Biochemist: The target is a glycosyltransferase family 2 protein from Enterobacteriaceae: MSETSLVSVYITTRNRPDMLDRALASLTKQTFRNFEVLICNDNSEAKYLSYYTNVIEKYNNSFNGLVYIVNENTMGACYSRNILIHQAKGEFVTGLDDDDYFFRKDLNFLFHLVS

The starting nanobody, numbered sequentially like the target, is: QVQLQESGGGLEQPGGSLRLSCATSGVIDNIKMLGWYRQAPGKQRELVATFLGSRIRIYADFVEGRFTISRDNAKNTVYLQMNGLRPEDTAVYYCHAKIENYELGLEDHYWGQGTQVTVSS

Predicted starting complex, target first:
Amino acid sequence: MSETSLVSVYITTRNRPDMLDRALASLTKQTFRNFEVLICNDNSEAKYLSYYTNVIEKYNNSFNGLVYIVNENTMGACYSRNILIHQAKGEFVTGLDDDDYFFRKDLNFLFHLVS
Amino acid sequence: QVQLQESGGGLEQPGGSLRLSCATSGVIDNIKMLGWYRQAPGKQRELVATFLGSRIRIYADFVEGRFTISRDNAKNTVYLQMNGLRPEDTAVYYCHAKIENYELGLEDHYWGQGTQVTVSS
């Protein structure tokens, strides 16, 4: 019996729905496909809420699963990542904090790894 | 008309588990959101977890990975698996559906009768 390992990709975001859109678009282009996406919006300002909703809905059919969490208070990237990791169902978990860079090259390396 | 019927509530110990079920029936073609809210005594009703469309799952931050929403489309049933229960989770849990009405851009909200979840120390 062969198993395809599920990967959980987490993304934290605050006040940057355009950067979330870029990150999600790059994930649609990965050759490895067995992953779920988890997103935490760390209490973005109200003016961004419709932007975030539109971005999330744009990718409704692009991934095996999409989880979206909005913090009621600004909690920071470490807290937001921990919340997403607790919700993740993948055997492997990877991601990018919005403070550093929204998408890392090592994600591409991981998804392109062949046995 | 959408009918929502919850089941699965009860009394549990801290750290315990419960699985809530919500059977949907009636005119269910245009359900935009389907999920769970809760209301503790003296508090406002708050989102716990919901589907947005067919594949997007939205959770409240206080869930902290302890609860998982799932659905069985063949049975028209949505589930809430509740693990790691805490006394703070004590509330009436309501199944909720939101249906978009295209005629006037209106949305209709439907609620079940609620099921009590009690977590004692």
């Amino acid at each position: 019996m062969s198993e395809t390992s599920l990967v959980s990709v987490y993304i934290t975001t605050r006040n940057r729905p355009d950067m979330l859109d870029r990150a999600l678009a790059s994930l649609t282009k990965q050759t490895f496909r067995n992953f779920e996406v988890l997103i935490c919006n760390d209490n973005s300002e109200a003016k961004y809420l419709s932007y975030y909703t539109n971005v999330i809905e744009k990718y409704n059919n692009s991934f095996n699963g999409l989880v979206y969490i909005v913090n009621e208070n600004t909690m920071g990237a470490c807290y937001s990542r921990n919340i997403l990791i607790h919700q993740a169902k993948g055997e492997f978990v990877t991601g990018l904090d919005d403070d550093d860079y929204f998408f890392r090259k090592d994600l591409n390396f991981l998804f392109h790894l062949v046995s | 008309q959408v009918q929502l019927q919850e089941s699965g509530g009860g009394l549990e110990q801290p750290g315990g588990s419960l699985r809530l079920s919500c059977a949907t029936s009636g005119v269910i073609d245009n359900i935009k959101m389907l999920g769970w809210y809760r209301q503790a005594p003296g508090k406002q009703r708050e989102l716990v977890a919901t589907f947005l469309g067919s594949r997007i799952r939205i959770y409240a931050d206080f869930v902290e990975g302890r609860f998982t929403i799932s659905r069985d489309n063949a049975k028209n049933t949505v589930y809430l698996q509740m693990n790691g229960l805490r006394p703070e989770d004590t509330a009436v849990y309501y199944c909720h559906a939101k249906i978009e009405n295209y005629e006037l851009g209106l949305e209709d909200h439907y609620w079940g009768q609620g099921t009590q979840v009690t977590v004692s120390s």

Structural biologist: Every structure and outcome here comes from prediction, and nothing is measured at the bench.

Biochemist: The first variant carries N30D and K32Y in CDR1. N30 has no steady contact, while K32 forms a salt bridge with target E57. What happens?

Structural biologist: Predicted affinity falls sharply, and no reliable pose emerges. Losing the positive charge beside target E57 is a plausible cause, though the added acid could contribute.

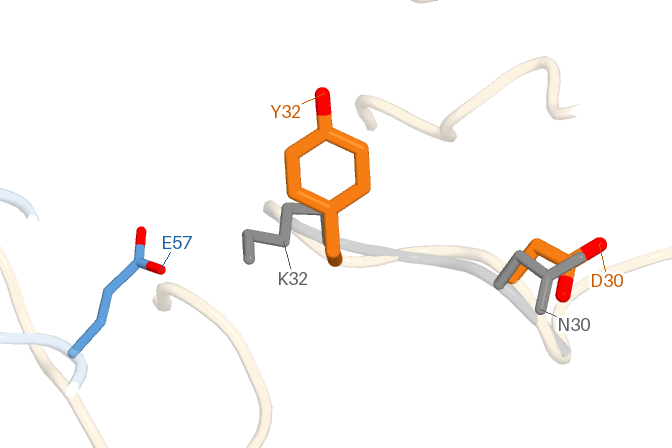
K32Y and N30D near target E57, overlaid on the reference pose, with old side chains gray, new ones orange and target residues blue. Each close-up shows one of several predicted models, with close polar atoms joined by dashes; the text counts only contacts that most of the models share.

Biochemist: What about I56G and Y59R in CDR2? The binder's I56 packs against target I56, N60 and L66. Y59 lies against target V67, I69 and Q87 and pairs its backbone with Y68.

Structural biologist: The calculation strongly disfavors them and cannot place the binder confidently. Both remove hydrophobic packing surface, which probably matters here.

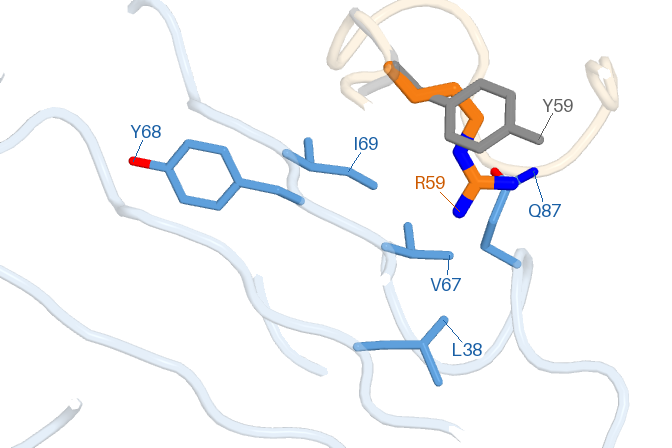
Y59R overlaid on the reference pose, near target V67, Y68, I69 and Q87.

Biochemist: Next come S54N, R55L, I58F and Y59F. S54 and R55 graze target N60, R55 also brushes N61, F63 and L66, and I58 rests on target Y68, beside Y59.

Structural biologist: They are predicted to destabilize the complex severely. With four mutations and an uncertain pose, I can't single out a cause.

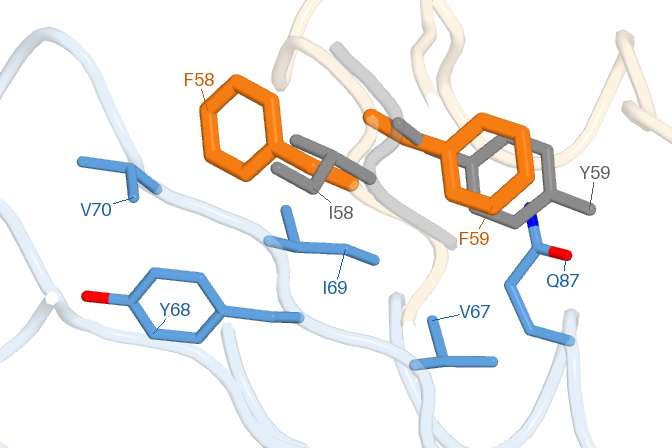
Y59F and I58F beside target V67, Y68, I69 and V70.

Biochemist: Suppose K32Y comes with R57K? K32 has its salt bridge, and binder R57 makes backbone-to-backbone hydrogen bonds with target L66 and Y68.

Structural biologist: Predicted affinity drops steeply, leaving no dependable pose. Lysine can offer the same backbone bonds, so I suspect K32Y, although it isn't isolated.

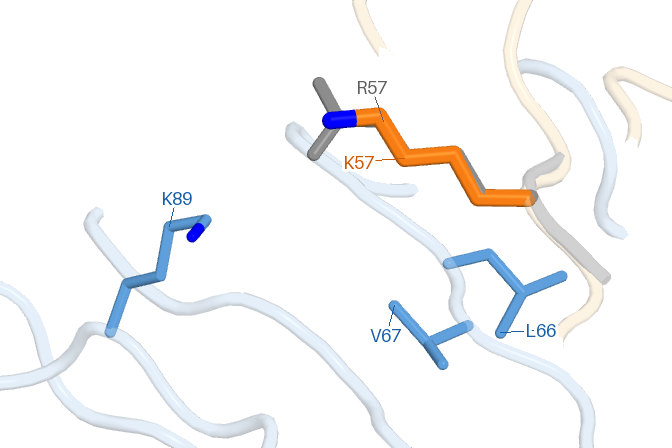
R57K overlaid on the reference pose, near target L66, V67 and K89.

Biochemist: Now take M33T in CDR1 with Y102D, L106T and H109D in CDR3. None of the old residues touches the target consistently.

Structural biologist: The calculation is essentially indifferent, so the starting design remains the reference. The replacements make no steady contacts either, which probably explains the tolerance.

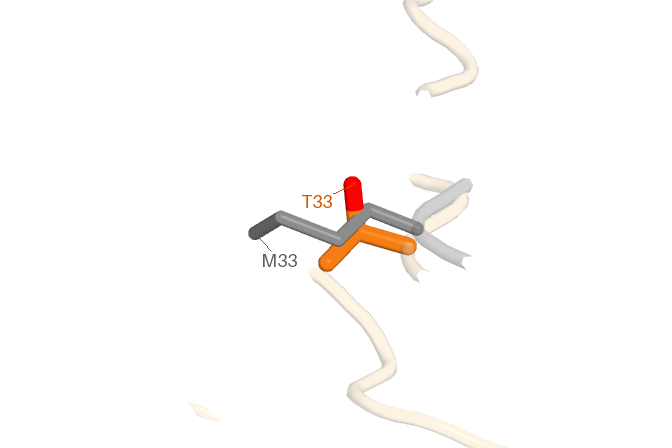
M33T, with no target residue close enough to draw.

Biochemist: And G53R in CDR2 with Y102G? Neither position has a lasting contact.

Structural biologist: Predicted affinity rises, and this becomes the reference. R53 packs against target E57 and N60 and forms a salt bridge with E57. Binder S54 and R55 gain hydrogen bonds to N60, though framework E46 comes near the like-charged target E72. G102 makes no contact, so a second positive charge at E57 is the likeliest explanation.

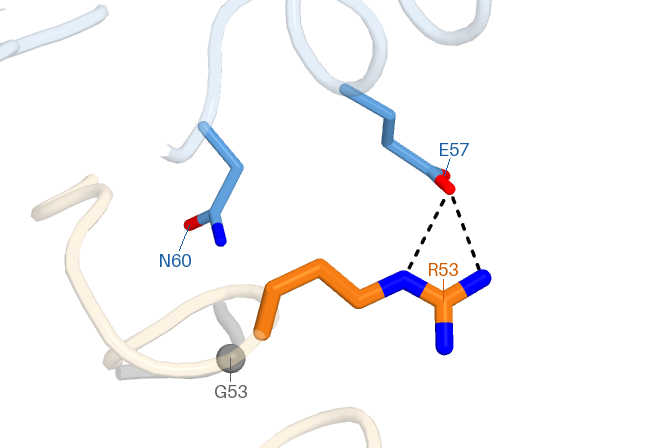
G53R beside target E57 and N60.

Biochemist: How do K32R and I56V fare? K32 pairs with target E57, and binder I56 sits against target I56, N60 and L66.

Structural biologist: Predicted affinity holds about level, and neither is kept. R32 preserves the salt bridge, and V56 keeps the packing and adds a backbone hydrogen bond to target N60. However, R55 loses a bond to N60, and binder E100 approaches the acidic E57. Retaining charge and hydrophobicity seems to preserve the fit.

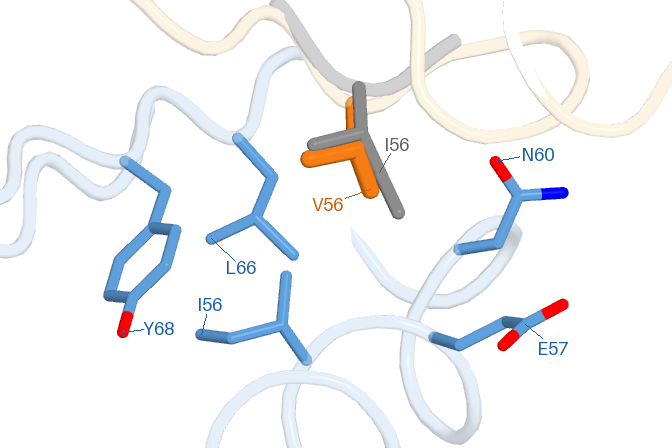
I56V among target I56, E57, N60, L66 and Y68.

Biochemist: Consider S54Y, R55K, I56F and R57N. S54 bonds to target N60, and R55 to the backbones of N60, F63 and N64. Binder I56 has its packing and R57 its backbone pairing.

Structural biologist: This set is heavily disfavored by the calculation, with no trustworthy pose. Lysine may not reproduce arginine's spread of hydrogen bonds, and phenylalanine may crowd position 56, but these remain guesses.

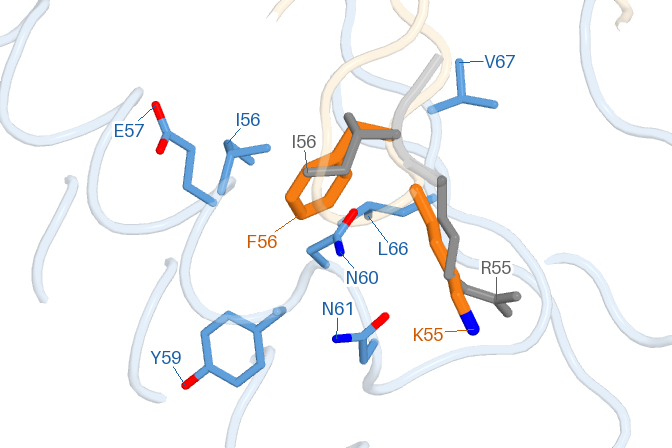
R55K and I56F overlaid on the reference pose, near target I56, N60, N61 and L66.

Biochemist: What of R57Y and Y59K? Both old residues pair with the target strand, and Y59 also covers target V67, I69 and Q87.

Structural biologist: The pair is predicted to destabilize the complex. Y57 keeps its backbone bonds. K59 pairs with target Y68 and V70, bonds to Q87 and touches I69, but leaves V67. R55 also loses a bond to N60's backbone. Despite several new hydrogen bonds, the lost aromatic packing may matter more.

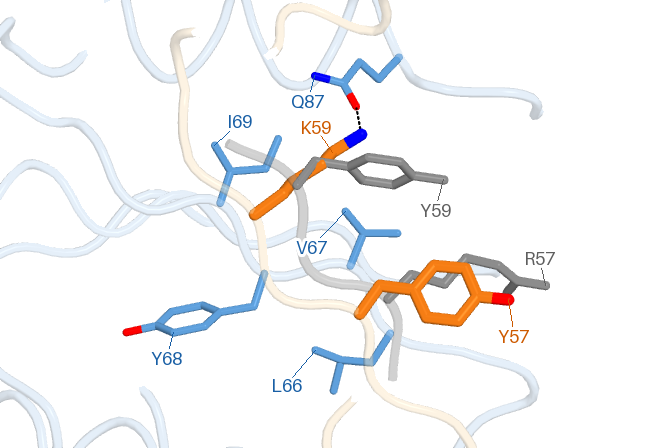
Y59K and R57Y along target L66, V67, Y68, I69 and Q87.

Biochemist: Then there are R53K and R57N. R53 packs on target E57 and N60 and has the salt bridge, while R57 bonds through its backbone.

Structural biologist: Predicted affinity plunges, and the binder's placement becomes uncertain. Lysine keeps the charge but lacks arginine's broad guanidinium group, which may matter at 53. R57N could share the blame.

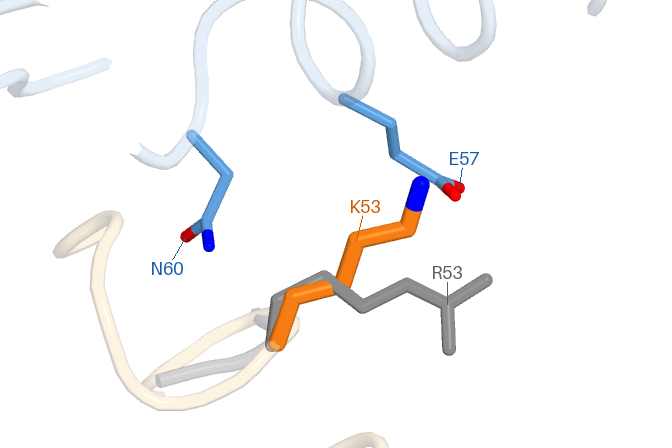
R53K overlaid on the reference pose, near target E57 and N60.

Biochemist: How about I28T in CDR1 with S54E? I28 has no regular contact, and S54 hydrogen-bonds to target N60.

Structural biologist: The calculation favors this variant, making it the reference. T28 makes no steady contact, and binder E54 only skims N60, without the hydrogen bond. The contacts don't explain the gain.

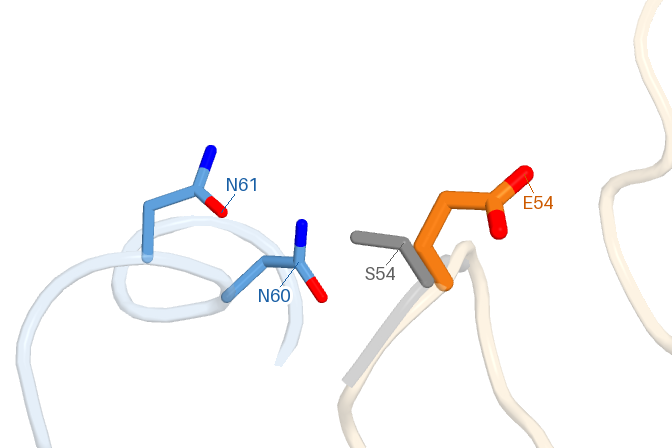
S54E near target N60 and N61.

Biochemist: Next are K32R, M33F, E100G and H109D. Of the old residues, only K32 engages the target, at E57.

Structural biologist: Together they are predicted to stabilize the complex, and all carry forward. R32 keeps the salt bridge, packs on target E57 and hydrogen-bonds to target N54. F33 grazes target T53, while binder L52 gains packing on T53 and binder I56 on E57. G100 and D109 make no steady contact. Closer packing on this helix may help, as may removing an acid that can approach E57. K32R brings no net gain alongside I56V, so I wouldn't credit it alone.

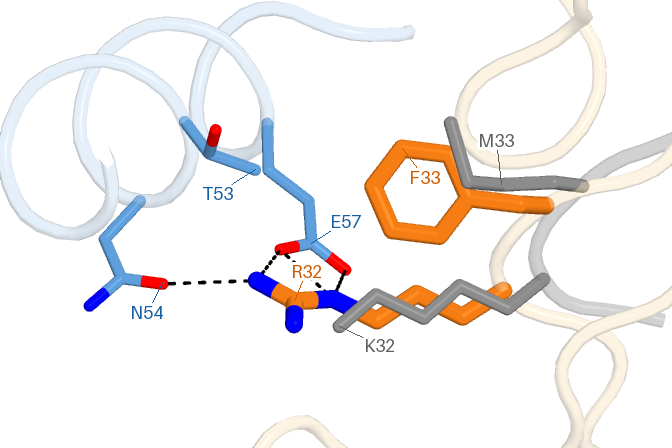
K32R and M33F beside target T53, N54 and E57.

Biochemist: What follows from D29G, R32Y, L104P and L106G? R32 holds target N54 and E57, and the others have no steady partners.

Structural biologist: Predicted affinity falls. Y32 still packs on target E57 and hydrogen-bonds to it, but the salt bridge and N54 bond disappear, along with the recently gained packing by binder L52 and I56. Tyrosine seems a poor substitute for a cation here. The pose survives this time, perhaps because R53 is present.

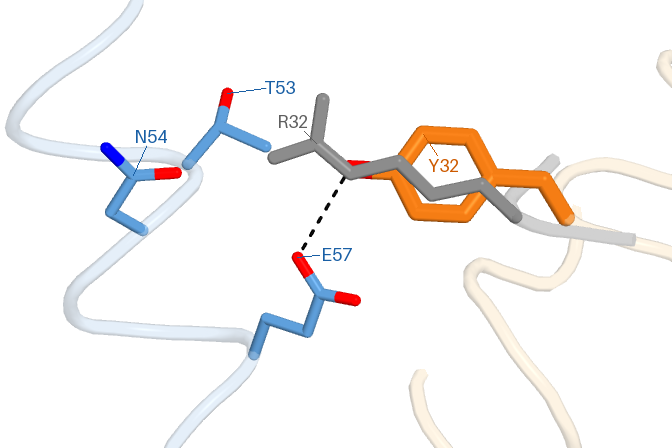
R32Y beside target T53, N54 and E57.

Biochemist: And R57N with I58V? R57 pairs with target L66 and Y68, and I58 leans on Y68.

Structural biologist: The predicted stability is about unchanged, so the reference stays. Both replacements keep those contacts. F33 settles against target T53, and binder Y59 and D61 add backbone bonds to V70. Position 57 apparently works mainly through its backbone, suggesting that the earlier R57N variants suffer from their accompanying mutations.

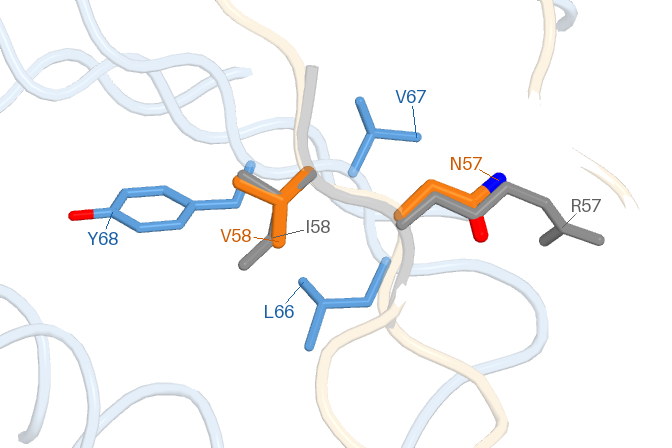
R57N and I58V along target L66, V67 and Y68.

Biochemist: Take R32S, E54D, I56R and I58E. R32 holds target N54 and E57, binder E54 skims N60, and the two isoleucines pack on target I56, L66 and Y68.

Structural biologist: The calculation finds this far less favorable and yields no convincing pose. It removes a salt bridge and puts charges against hydrophobic residues, and either could be costly.

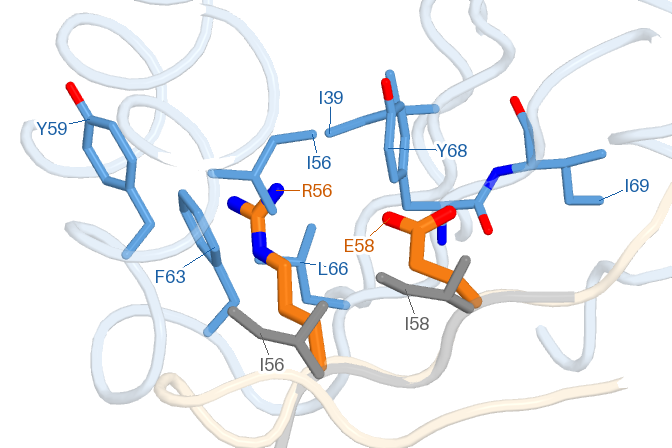
I56R and I58E overlaid on the reference pose, near target I56, L66 and Y68.

Biochemist: What about R55L, R57L, I58K and Y59N? R55 bonds to the backbones of target N60 and F63. The others run along the target strand, with I58 on Y68 and Y59 on V67.

Structural biologist: A large fall in affinity is predicted, and the pose is unresolved. Leucine cannot make R55's side-chain hydrogen bonds, and the polar replacements probably pack poorly on the strand.

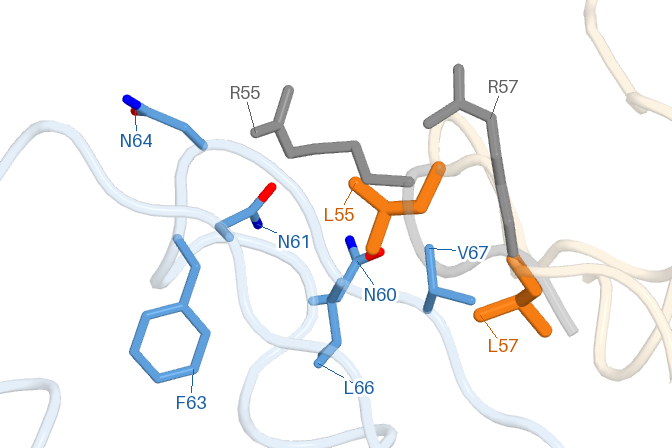
R55L and R57L overlaid on the reference pose, near target N60, N61, F63 and L66.

Biochemist: And F33A with R53K? F33 just reaches target T53, while binder R53 packs on target E57 and N60 and forms its salt bridge.

Structural biologist: These are disfavored by the calculation. A33 loses contact, and K53 keeps the packing without the salt bridge. R32's bond to target N54 and L52's packing on T53 also go, despite new contacts with target I69 and Q87. Both R53K variants lose ground, suggesting arginine suits this site better, though neither isolates it.

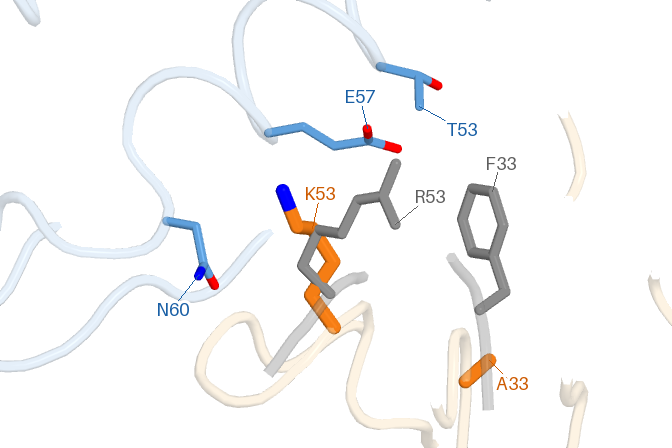
R53K and F33A near target T53, E57 and N60.

Biochemist: Which design is best overall?

Structural biologist: The one carrying I28T, K32R, M33F, G53R, S54E, E100G, Y102G and H109D. Its modelled interface is confident, and the calculation favors it far above the start: QVQLQESGGGLEQPGGSLRLSCATSGVTDNIRFLGWYRQAPGKQRELVATFLRERIRIYADFVEGRFTISRDNAKNTVYLQMNGLRPEDTAVYYCHAKIGNGELGLEDDYWGQGTQVTVSS

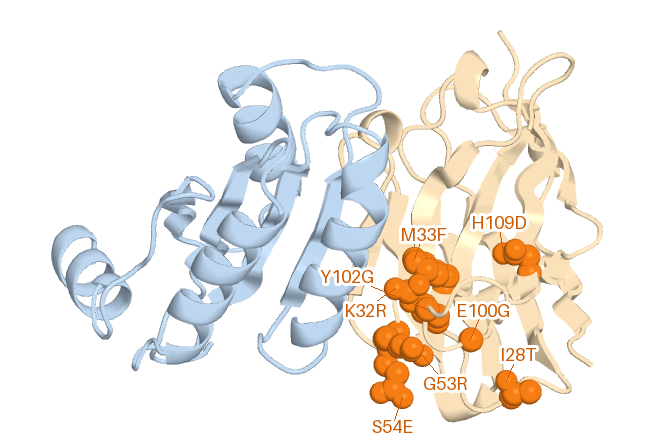
The final complex, with the target pale blue, the binder pale orange and side chains that differ from the start as orange spheres.

Biochemist: So what does this target want from a binder?

Structural biologist: The predictions favor positive side chains at binder positions 32 and 53 around target E57, with arginine the best supported choice at 53. They also favor keeping R55, which hydrogen-bonds to the backbone of the target loop at N60 and F63.

Aliphatic residues suit the packing sites: binder L52 against the helix, and isoleucine or valine at 56, against target I56 and L66, and at 58, against Y68. Binder positions 57 and 59 pair with the target strand through their backbones. The side chain at 57 can vary, while tyrosine looks preferable at 59. Framework D61 extends the contact to target N71 and E72, and CDR3 makes no steady contact.

The predictions argue against losing the charge at 32, shortening R55, putting glycine, phenylalanine or a charge at 56, and placing charged or small polar residues at 58 or 59. These mutations all come in combinations, so each individual preference remains an inference.